# Antibody Fv mutations at the surface of a Bacilli helix-turn-helix regulator

The site on this helix-turn-helix transcriptional regulator from Bacilli posed a mixed chemical problem. Methionine and aromatic side chains lay among lysines and amides, across helices and loops, so an antibody had to cover nonpolar surface while accommodating the polar groups beside it. Every structure and effect described here came from a computational model, and none was confirmed by experiment.

Target sequence: MNKIAGYRKMLGKSQKQIATNFNISEQAYRNKEKGRTEFKKGEMQIFKNLLVNQGFTNITIDDIFFDHQPTQTDSLEKEVN

Starting Fv: VH: QVQLQESGPGLVAPSQSLSITCTVSGFSLSESVVNWVRQPPGKGLEWLGMILFFNFELYNSALKSRLSISKDNSKSQVFLKMNSLHTDDTARYYCARSKQLYLDYWGQGTTLTVSS VL: DIVLTQSPASLSASVGETVTITCRASGNIDDNLAWYQQKQGKSPQLLVYYADKLEDGVPSRFSGSGSGTQYSLKINSLQPDDFGSYYCQHFRTFPTTFGGGTKLEIK

A model of the two together, with the target as the first chain:
């Protein structure tokens, strides 16, 4: 599933509503959500802020917009002392 | 025909750990959010936490130190672990799907009794 | 955390009557509120979402209303199958919380 569409739907927002937050047309937003055009850095931050305002306080731009590959240290070296 | 079904140990001693499995059908875990909610006997509902479609988890802050939620999308399963059980953890445990943060489908629940 | 206070805690009513259950939030939740019915021995079931939107398959005698911090669930023409407990839930911010419940008993 498209992660951006998934998060938008979880927020209960239409493509038009997000487009308004970005100050762009609905069609321009739809093209970004479908991966036809890229999100600008400012648009990514606006989207992240919508999620943080909902309570996703630890969510990152990478969690939302990119496939992350955790570093070997981050994913493999969890030791308790 | 969206379904969620919990299975767990039933009876556990204090200080032990709980592991409950939620098996889902009729929807994909990669496209949905699954929540855990508990209900002590004769009492109300308490949200425990949730796991998002991309392995991002949120927990009730009061219980966060003892809780872990994970999932296996290929098995259509979500897992709840709770450590250091107390008798106060006796409750019916539900998994429930959320579409837009409200819980549209619930499992039947599984009862956990924490007793010596 | 936002606290939801339901009233009344319990209620007895006759078949055919109209009842109203209230849910008050400790802060503005901007209609991010759902109502659930839990019949004796069963799981909760969604009735209403976003304060006033009826879930598919829920009888039209159920209705939600309210805004800001004050919300209500109304049940018109009460049926025997309506007895049980009712819970409100907010999802404005995390943690999401539930009201304490209202037990509806049919005379």

Residues were numbered sequentially along each chain. Initially, heavy CDR-H2 covered target Lys3, Gly6, Tyr7, Met10, Phe56 and Ile59, while CDR-H3 reached Met10, Gly12 and Gln54. Light CDR-L3 met target Gln54, Gly55 and Phe56. Each mutant was built on, and compared with, the best design so far, called the incumbent.

## The surface around target Met10 and Gln54

Heavy p.Val33Thr/p.Leu58Phe/p.Leu101Ile was predicted to bind worse than the starting Fv. Heavy Val33 and Leu101 had both rested on target Met10, and heavy Leu58 on target Phe56. The mutant could not be placed reliably. Added polarity or altered shape beside the methionine may have been unfavorable, but the mutations could not be judged separately.

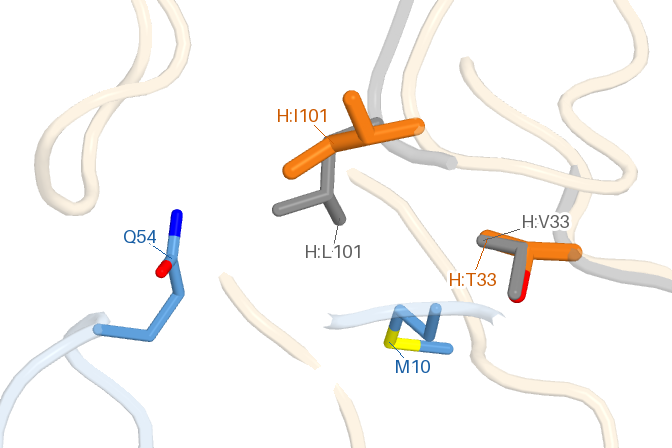
Heavy p.Leu101Ile and p.Val33Thr are overlaid on the earlier pose near target Met10 and Gln54, with old side chains gray, new ones orange and target residues blue. Here and below, any dashes link polar atoms that lie close in one sampled model; the description keeps to bonds found in a majority of the models.

Light p.Arg92Lys left predicted affinity about the same and was not kept. The CDR-L3 arginine had only grazed target Asn53 and Gln54, and lysine grazed Gln54 alone. Although the pose shifted, exchanging one long cation for another at this margin seemed to matter little.

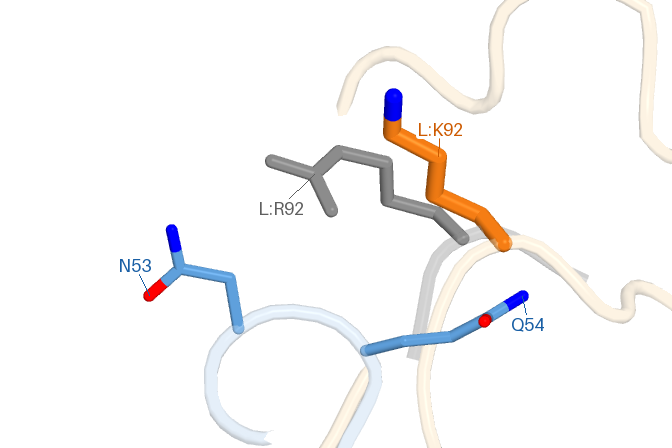
Light p.Arg92Lys is shown beside target Asn53 and Gln54.

## CDR-H2 and target Tyr7

With heavy p.Phe56Leu/p.Glu57Thr, predicted affinity rose, and this mutant became the incumbent. Heavy Phe56 had lain against target Phe56 and Ile59, whereas leucine only brushed target Tyr7 in a shifted pose. Neither residue at heavy 57 made a steady contact. The contacts therefore did not explain the gain.

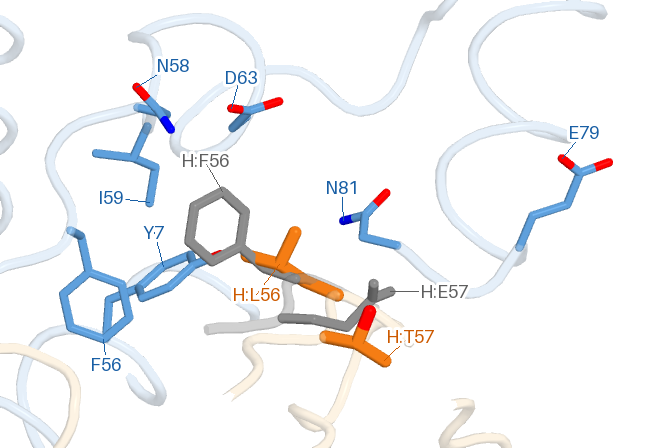
Heavy p.Phe56Leu/p.Glu57Thr is shown with target residues including Tyr7, Phe56 and Ile59.

Heavy p.Phe54Asp was expected to enhance affinity greatly and was carried forward. Phenylalanine had packed against target Lys3. Aspartate kept that contact and also packed against and hydrogen-bonded to target Tyr7. Elsewhere, heavy Phe53 regained Tyr7, and heavy framework Lys64 formed a salt bridge with target Glu79. A carboxylate plausibly suited this spot because it could accept a bond from the tyrosine hydroxyl while lying near a positive lysine.

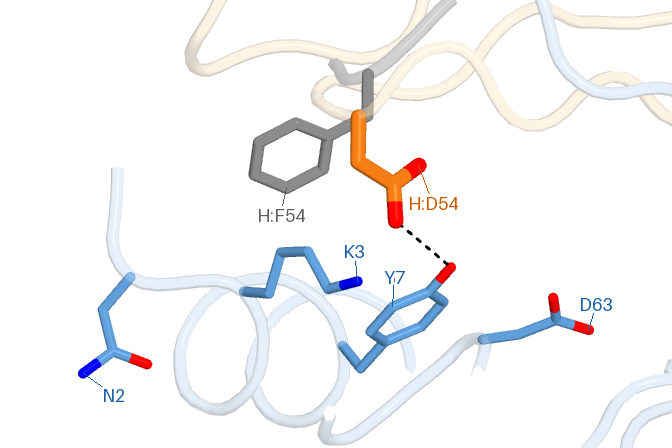
Heavy p.Phe54Asp is shown with target Asn2, Lys3, Tyr7 and Asp63.

## The light-chain loops and CDR-H2

Light p.Phe94Leu was about as likely to bind as the incumbent, by the model, and was set aside. Leucine preserved packing on target Gly55 and Phe56, lost Val80, and gained a backbone-to-backbone hydrogen bond with Gln54. The pose shifted and the heavy Lys64 salt bridge disappeared, so gains and losses may have cancelled.

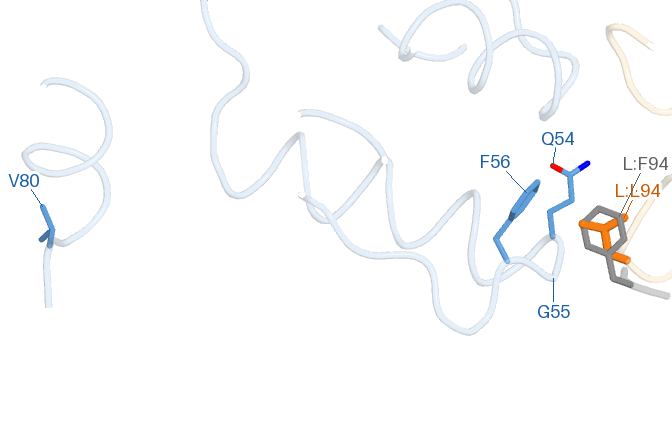
Light p.Phe94Leu is shown with target Gln54, Gly55, Phe56 and Val80.

Combining heavy p.Asn55His with light p.Tyr50Val lowered predicted affinity. Asparagine had lacked a steady partner, and histidine only skimmed target Thr73, Asp74 and Leu76. Valine gave up the tyrosine's faint contact with target Leu11 and Gly12. Despite gains elsewhere, heavy Leu52, Gln100 and Leu101 lost packing on target Met10, Gly12 and Gln54, respectively, which may have been the greater cost.

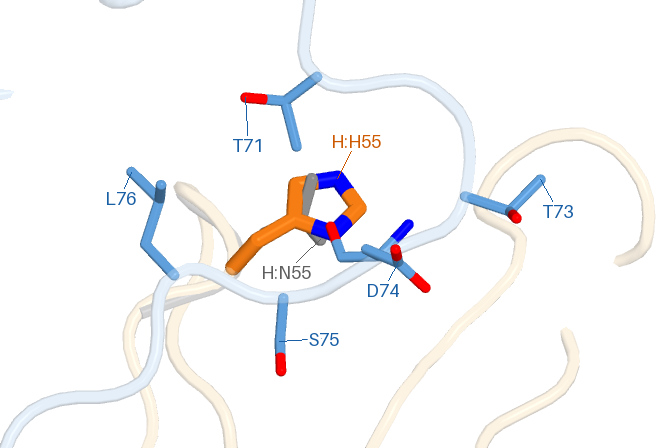
Heavy p.Asn55His is shown near target Thr73, Asp74 and Leu76.

For light p.Phe91Leu, predicted affinity was essentially unchanged, and the incumbent stayed. Both residues hydrogen-bonded to target Gln54 through their own backbone, which probably explained why the ring was dispensable.

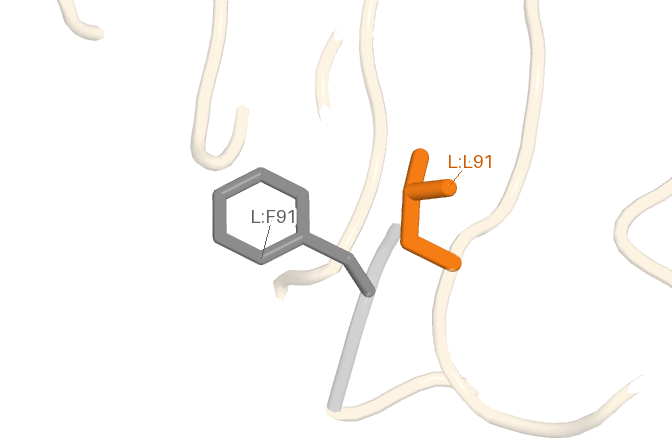
Light p.Phe91Leu is shown with no target residue close enough to be drawn.

Heavy p.Leu56Ile/p.Leu101Ile with light p.Arg92Asn was expected to reduce affinity. In a shifted pose, heavy 56 moved from target Lys78, its partner in the incumbent, to Asp63. Heavy Ile101 kept target Met10 but lost Gln54, and light Asn92 lacked the arginine's hydrogen bond to the target Asn53 backbone. Isoleucine branches closer to the main chain than leucine and may have fitted less well, although the lost bond offered another explanation.

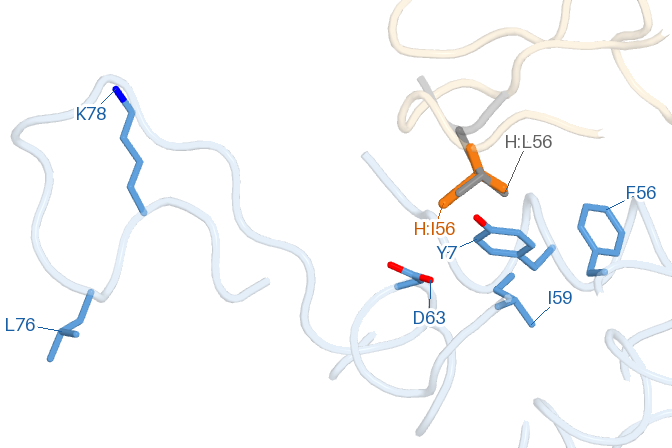
Heavy p.Leu56Ile is shown with target residues including Asp63 and Lys78.

## The target's N-terminal end

Heavy p.Phe53Met/p.Asp54Ile with light p.Thr93Tyr was far less likely to bind, by the model, and yielded no dependable pose. Heavy Phe53 had spanned target Met1, Lys3, Gly6 and Tyr7, whereas light Thr93 had scarcely reached target Gln54. Isoleucine could not reproduce the aspartate's hydrogen bond to Tyr7, a likely contributor alongside removal of the broad ring.

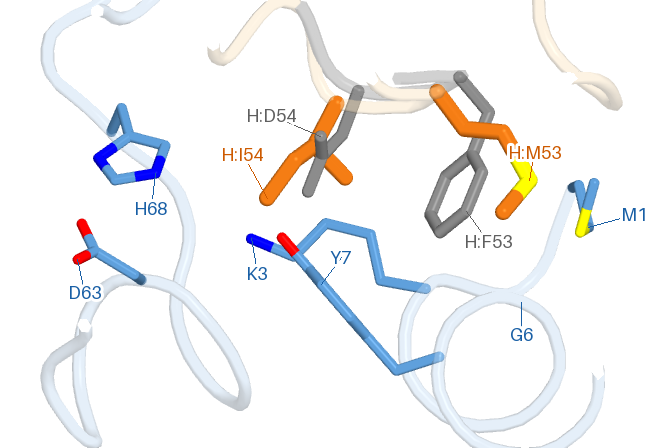
Heavy p.Phe53Met/p.Asp54Ile is overlaid on the earlier pose near target Met1, Lys3, Gly6 and Tyr7.

Predicted affinity fell sharply for heavy p.Glu31Leu/p.Leu101Ile with light p.Arg92Tyr. The original residues had contacted target Met1, the Met10 and Gln54 pair, and the Asn53 backbone, respectively. The mutant's placement was too uncertain to assign new contacts. Heavy Ile101 had now appeared in three poorer mutants, though never alone.

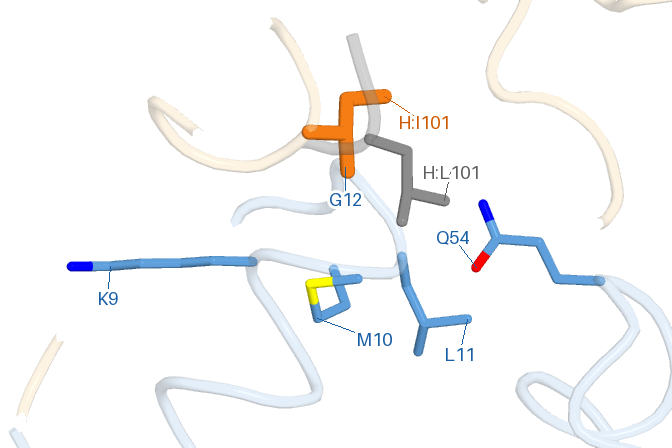
Heavy p.Leu101Ile is shown with target residues including Met10 and Gln54.

## Target Phe56 and the C-terminal tail

Heavy p.Leu58Ala with light p.Glu55Ala/p.Phe94Leu was predicted to bind better and replaced the incumbent. Heavy 58 exchanged target Phe56 and Val80 for Asn81, light Leu94 again bonded to the target Gln54 backbone, and light 55 remained without steady contact. Heavy Leu52 recovered target Phe56, heavy Leu56 reached Ile59, and heavy Asn55 paired backbones with Lys78. The small alanine at heavy 58 may have let the tail settle against CDR-H2. Light Leu94 alone had been neutral, suggesting that the gain needed at least one alanine.

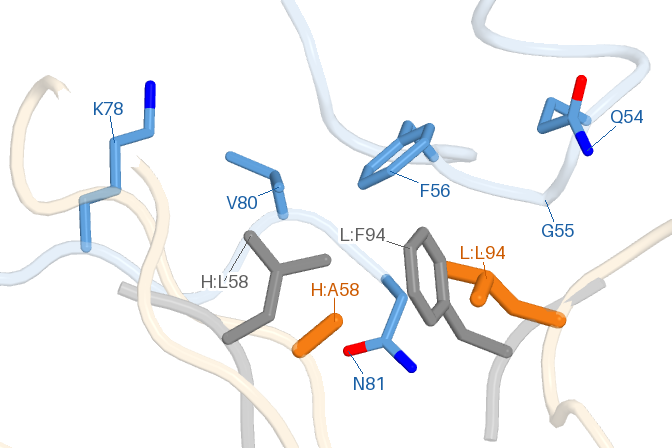
Light p.Phe94Leu and heavy p.Leu58Ala are shown with target residues including Gln54, Phe56, Val80 and Asn81.

Heavy p.Leu56Phe/p.Lys99Arg with light p.Leu94Met was expected to reduce affinity substantially. Phenylalanine kept target Ile59 but traded Lys78 and Val80 for Asp63. Heavy Arg99 lost the lysine's marginal contact with target Lys9 and Met10, while light Met94 reproduced the leucine's contacts. Heavy Asn55 and Thr57 both lost backbone bonds to target Lys78, suggesting that the larger ring between them disturbed the tail.

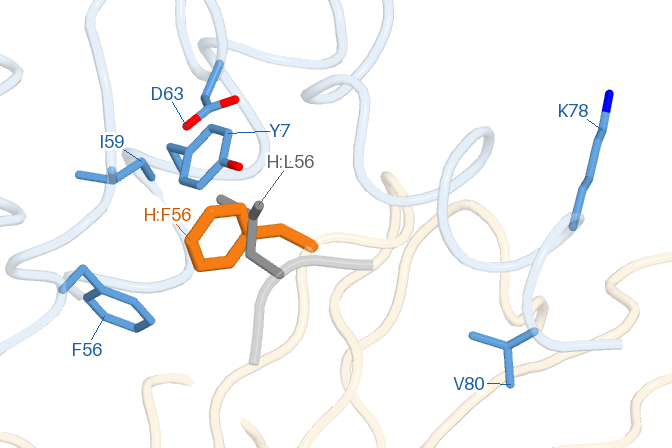
Heavy p.Leu56Phe is shown with target residues including Ile59, Asp63, Lys78 and Val80.

A large fall in predicted affinity accompanied heavy p.Leu52Phe with light p.Leu94Tyr, and no trustworthy pose emerged. Both leucines had touched target Phe56, with heavy Leu52 also covering Tyr7 and Met10. Two added rings may have crowded this patch, although phenylalanine had earlier been accommodated at light 94.

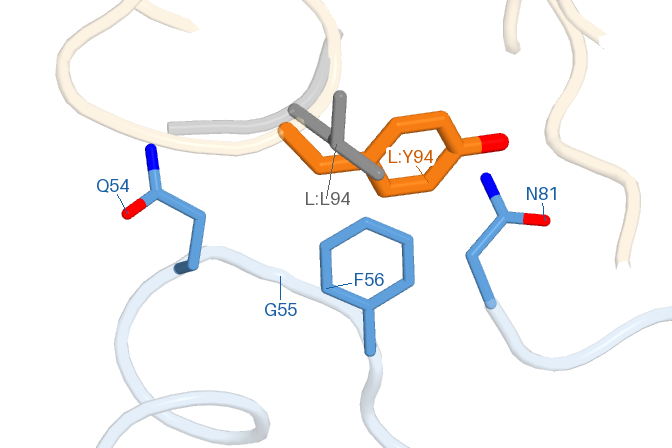
Light p.Leu94Tyr is overlaid on the earlier pose near target Gln54, Gly55, Phe56 and Asn81.

Heavy p.Lys99Trp with light p.Arg92Trp/p.Leu94Ser was predicted to bind much worse. Heavy Trp99 found no steady partner, and light Trp92 bonded through its backbone to target Asn53 as well as Gln54. Serine left target Gly55 and Phe56 for Asn53 and Gln54. The pose shifted, and heavy Phe53 and Asp54 lost target Lys3. New contacts apparently failed to compensate for this rearrangement.

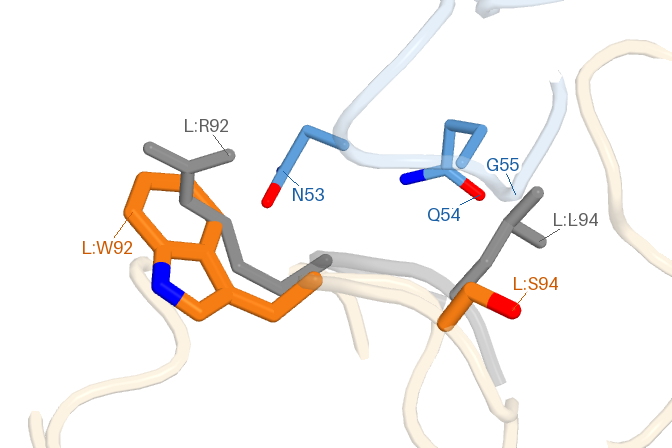
Light p.Arg92Trp/p.Leu94Ser is shown near target Asn53, Gln54 and Gly55, with the old binder overlaid on the new pose.

By the model, heavy p.Asn55Gly/p.Leu56Ile with light p.Leu94Ala was much less likely to bind. Glycine lost the backbone bond to target Lys78, perhaps by loosening the loop. Isoleucine again met target Asp63, abandoning Ile59, Lys78 and Val80, while alanine kept target Gln54 and Phe56 but lost Gly55. Detachment from the tail was a plausible cause.

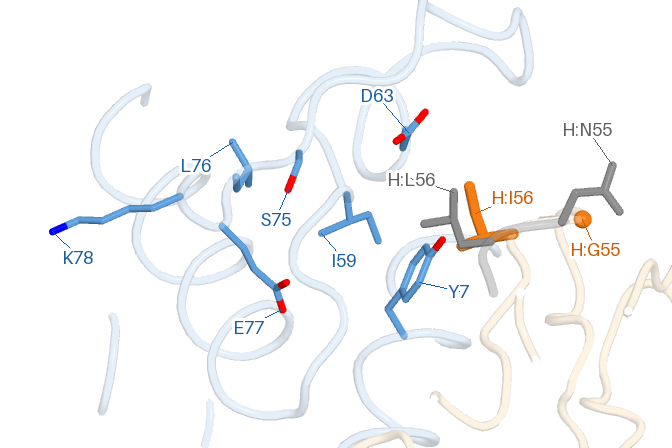
Heavy p.Asn55Gly/p.Leu56Ile is shown with target residues including Ile59, Asp63 and Lys78.

## CDR-H1 and neighboring loops

Heavy p.Ser30Thr/p.Val33Ile with light p.Asp31Asn was expected to enhance affinity and became the incumbent. Heavy Val33 had by then only grazed target Met10, whereas isoleucine, one carbon larger, packed against it. Heavy 30 still just brushed target Met1, and light 31 had no steady contact in either form. Better coverage of the methionine was the likeliest explanation, though it was not tested alone.

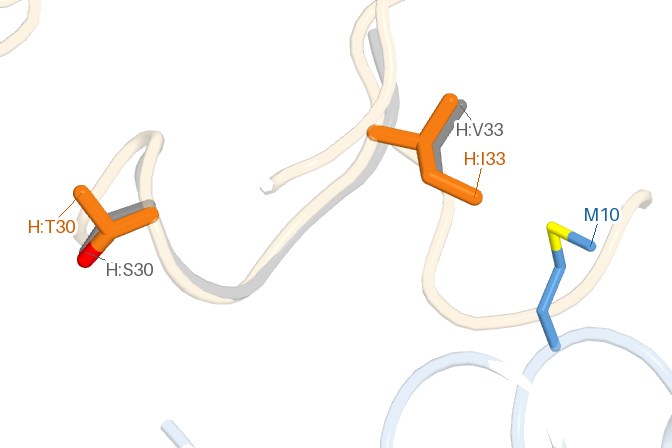
Heavy p.Ser30Thr/p.Val33Ile is shown with target Met10.

Predicted affinity dropped steeply with heavy p.Ile33Thr/p.Leu56Glu, which could not be positioned with confidence. Isoleucine had covered target Met10, and leucine had lain against target Ile59, Lys78 and Val80. Both mutations put polar groups where hydrocarbon had packed, and glutamate may also have been repelled by nearby target Asp63.

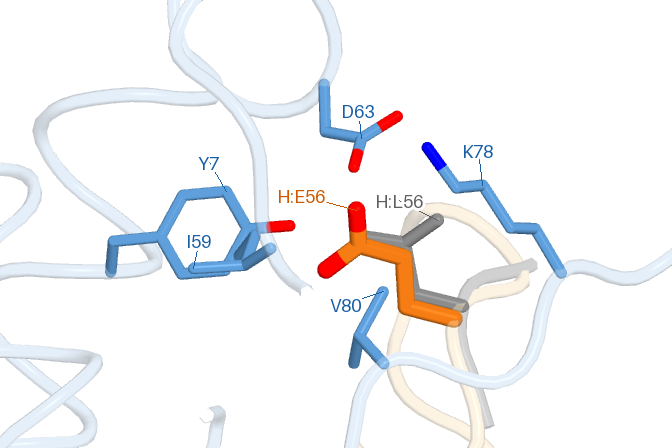
Heavy p.Ile33Thr/p.Leu56Glu is represented by Glu56, overlaid on the earlier pose near target Ile59, Asp63, Lys78 and Val80.

## The resulting interface

The best design carried heavy p.Ser30Thr/p.Val33Ile/p.Phe54Asp/p.Phe56Leu/p.Glu57Thr/p.Leu58Ala and light p.Asp31Asn/p.Glu55Ala/p.Phe94Leu. It was predicted to bind far better than the starting Fv, with a confidently modelled interface.

Its sequence: VH: QVQLQESGPGLVAPSQSLSITCTVSGFSLTESIVNWVRQPPGKGLEWLGMILFDNLTAYNSALKSRLSISKDNSKSQVFLKMNSLHTDDTARYYCARSKQLYLDYWGQGTTLTVSS VL: DIVLTQSPASLSASVGETVTITCRASGNIDNNLAWYQQKQGKSPQLLVYYADKLADGVPSRFSGSGSGTQYSLKINSLQPDDFGSYYCQHFRTLPTTFGGGTKLEIK

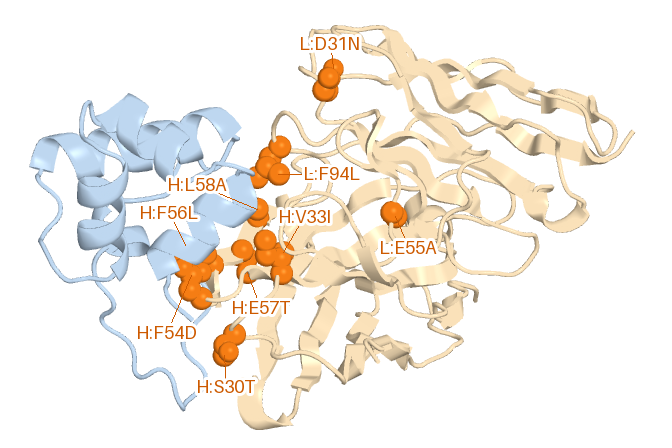
The whole complex is shown with the target pale blue, the binder pale orange and side chains that differ from the start as orange spheres.

The predictions favored nonpolar coverage of target Met10 and Phe56, bordered by hydrogen bonds. Heavy Ile33, Leu52 and Leu101 covered the methionine, while heavy Met50, heavy Leu52 and light Leu94 covered the phenylalanine. Beside target Lys3 and Tyr7, the favored pair was aromatic heavy Phe53 and acidic heavy Asp54, the only mutation shown to raise predicted affinity on its own.

Along the target's tail, the predictions favored leucine at heavy 56 and a small residue at 58, with Asn55 and Thr57 pairing backbones with target Lys78 and Lys64 bridging to target Glu79. Light 91, 92 and 94 held target Gln54 through their backbones and tolerated conservative exchanges.

The choices to avoid were a hydrophobe at heavy 54, threonine at heavy 33, isoleucine at heavy 101, and isoleucine, phenylalanine or glutamate at heavy 56. Added bulk at heavy 52 or 99 and very small residues at light 94 also accompanied lower predicted affinity. Apart from heavy 54, these cautions rested entirely on combined mutations and remained inferences.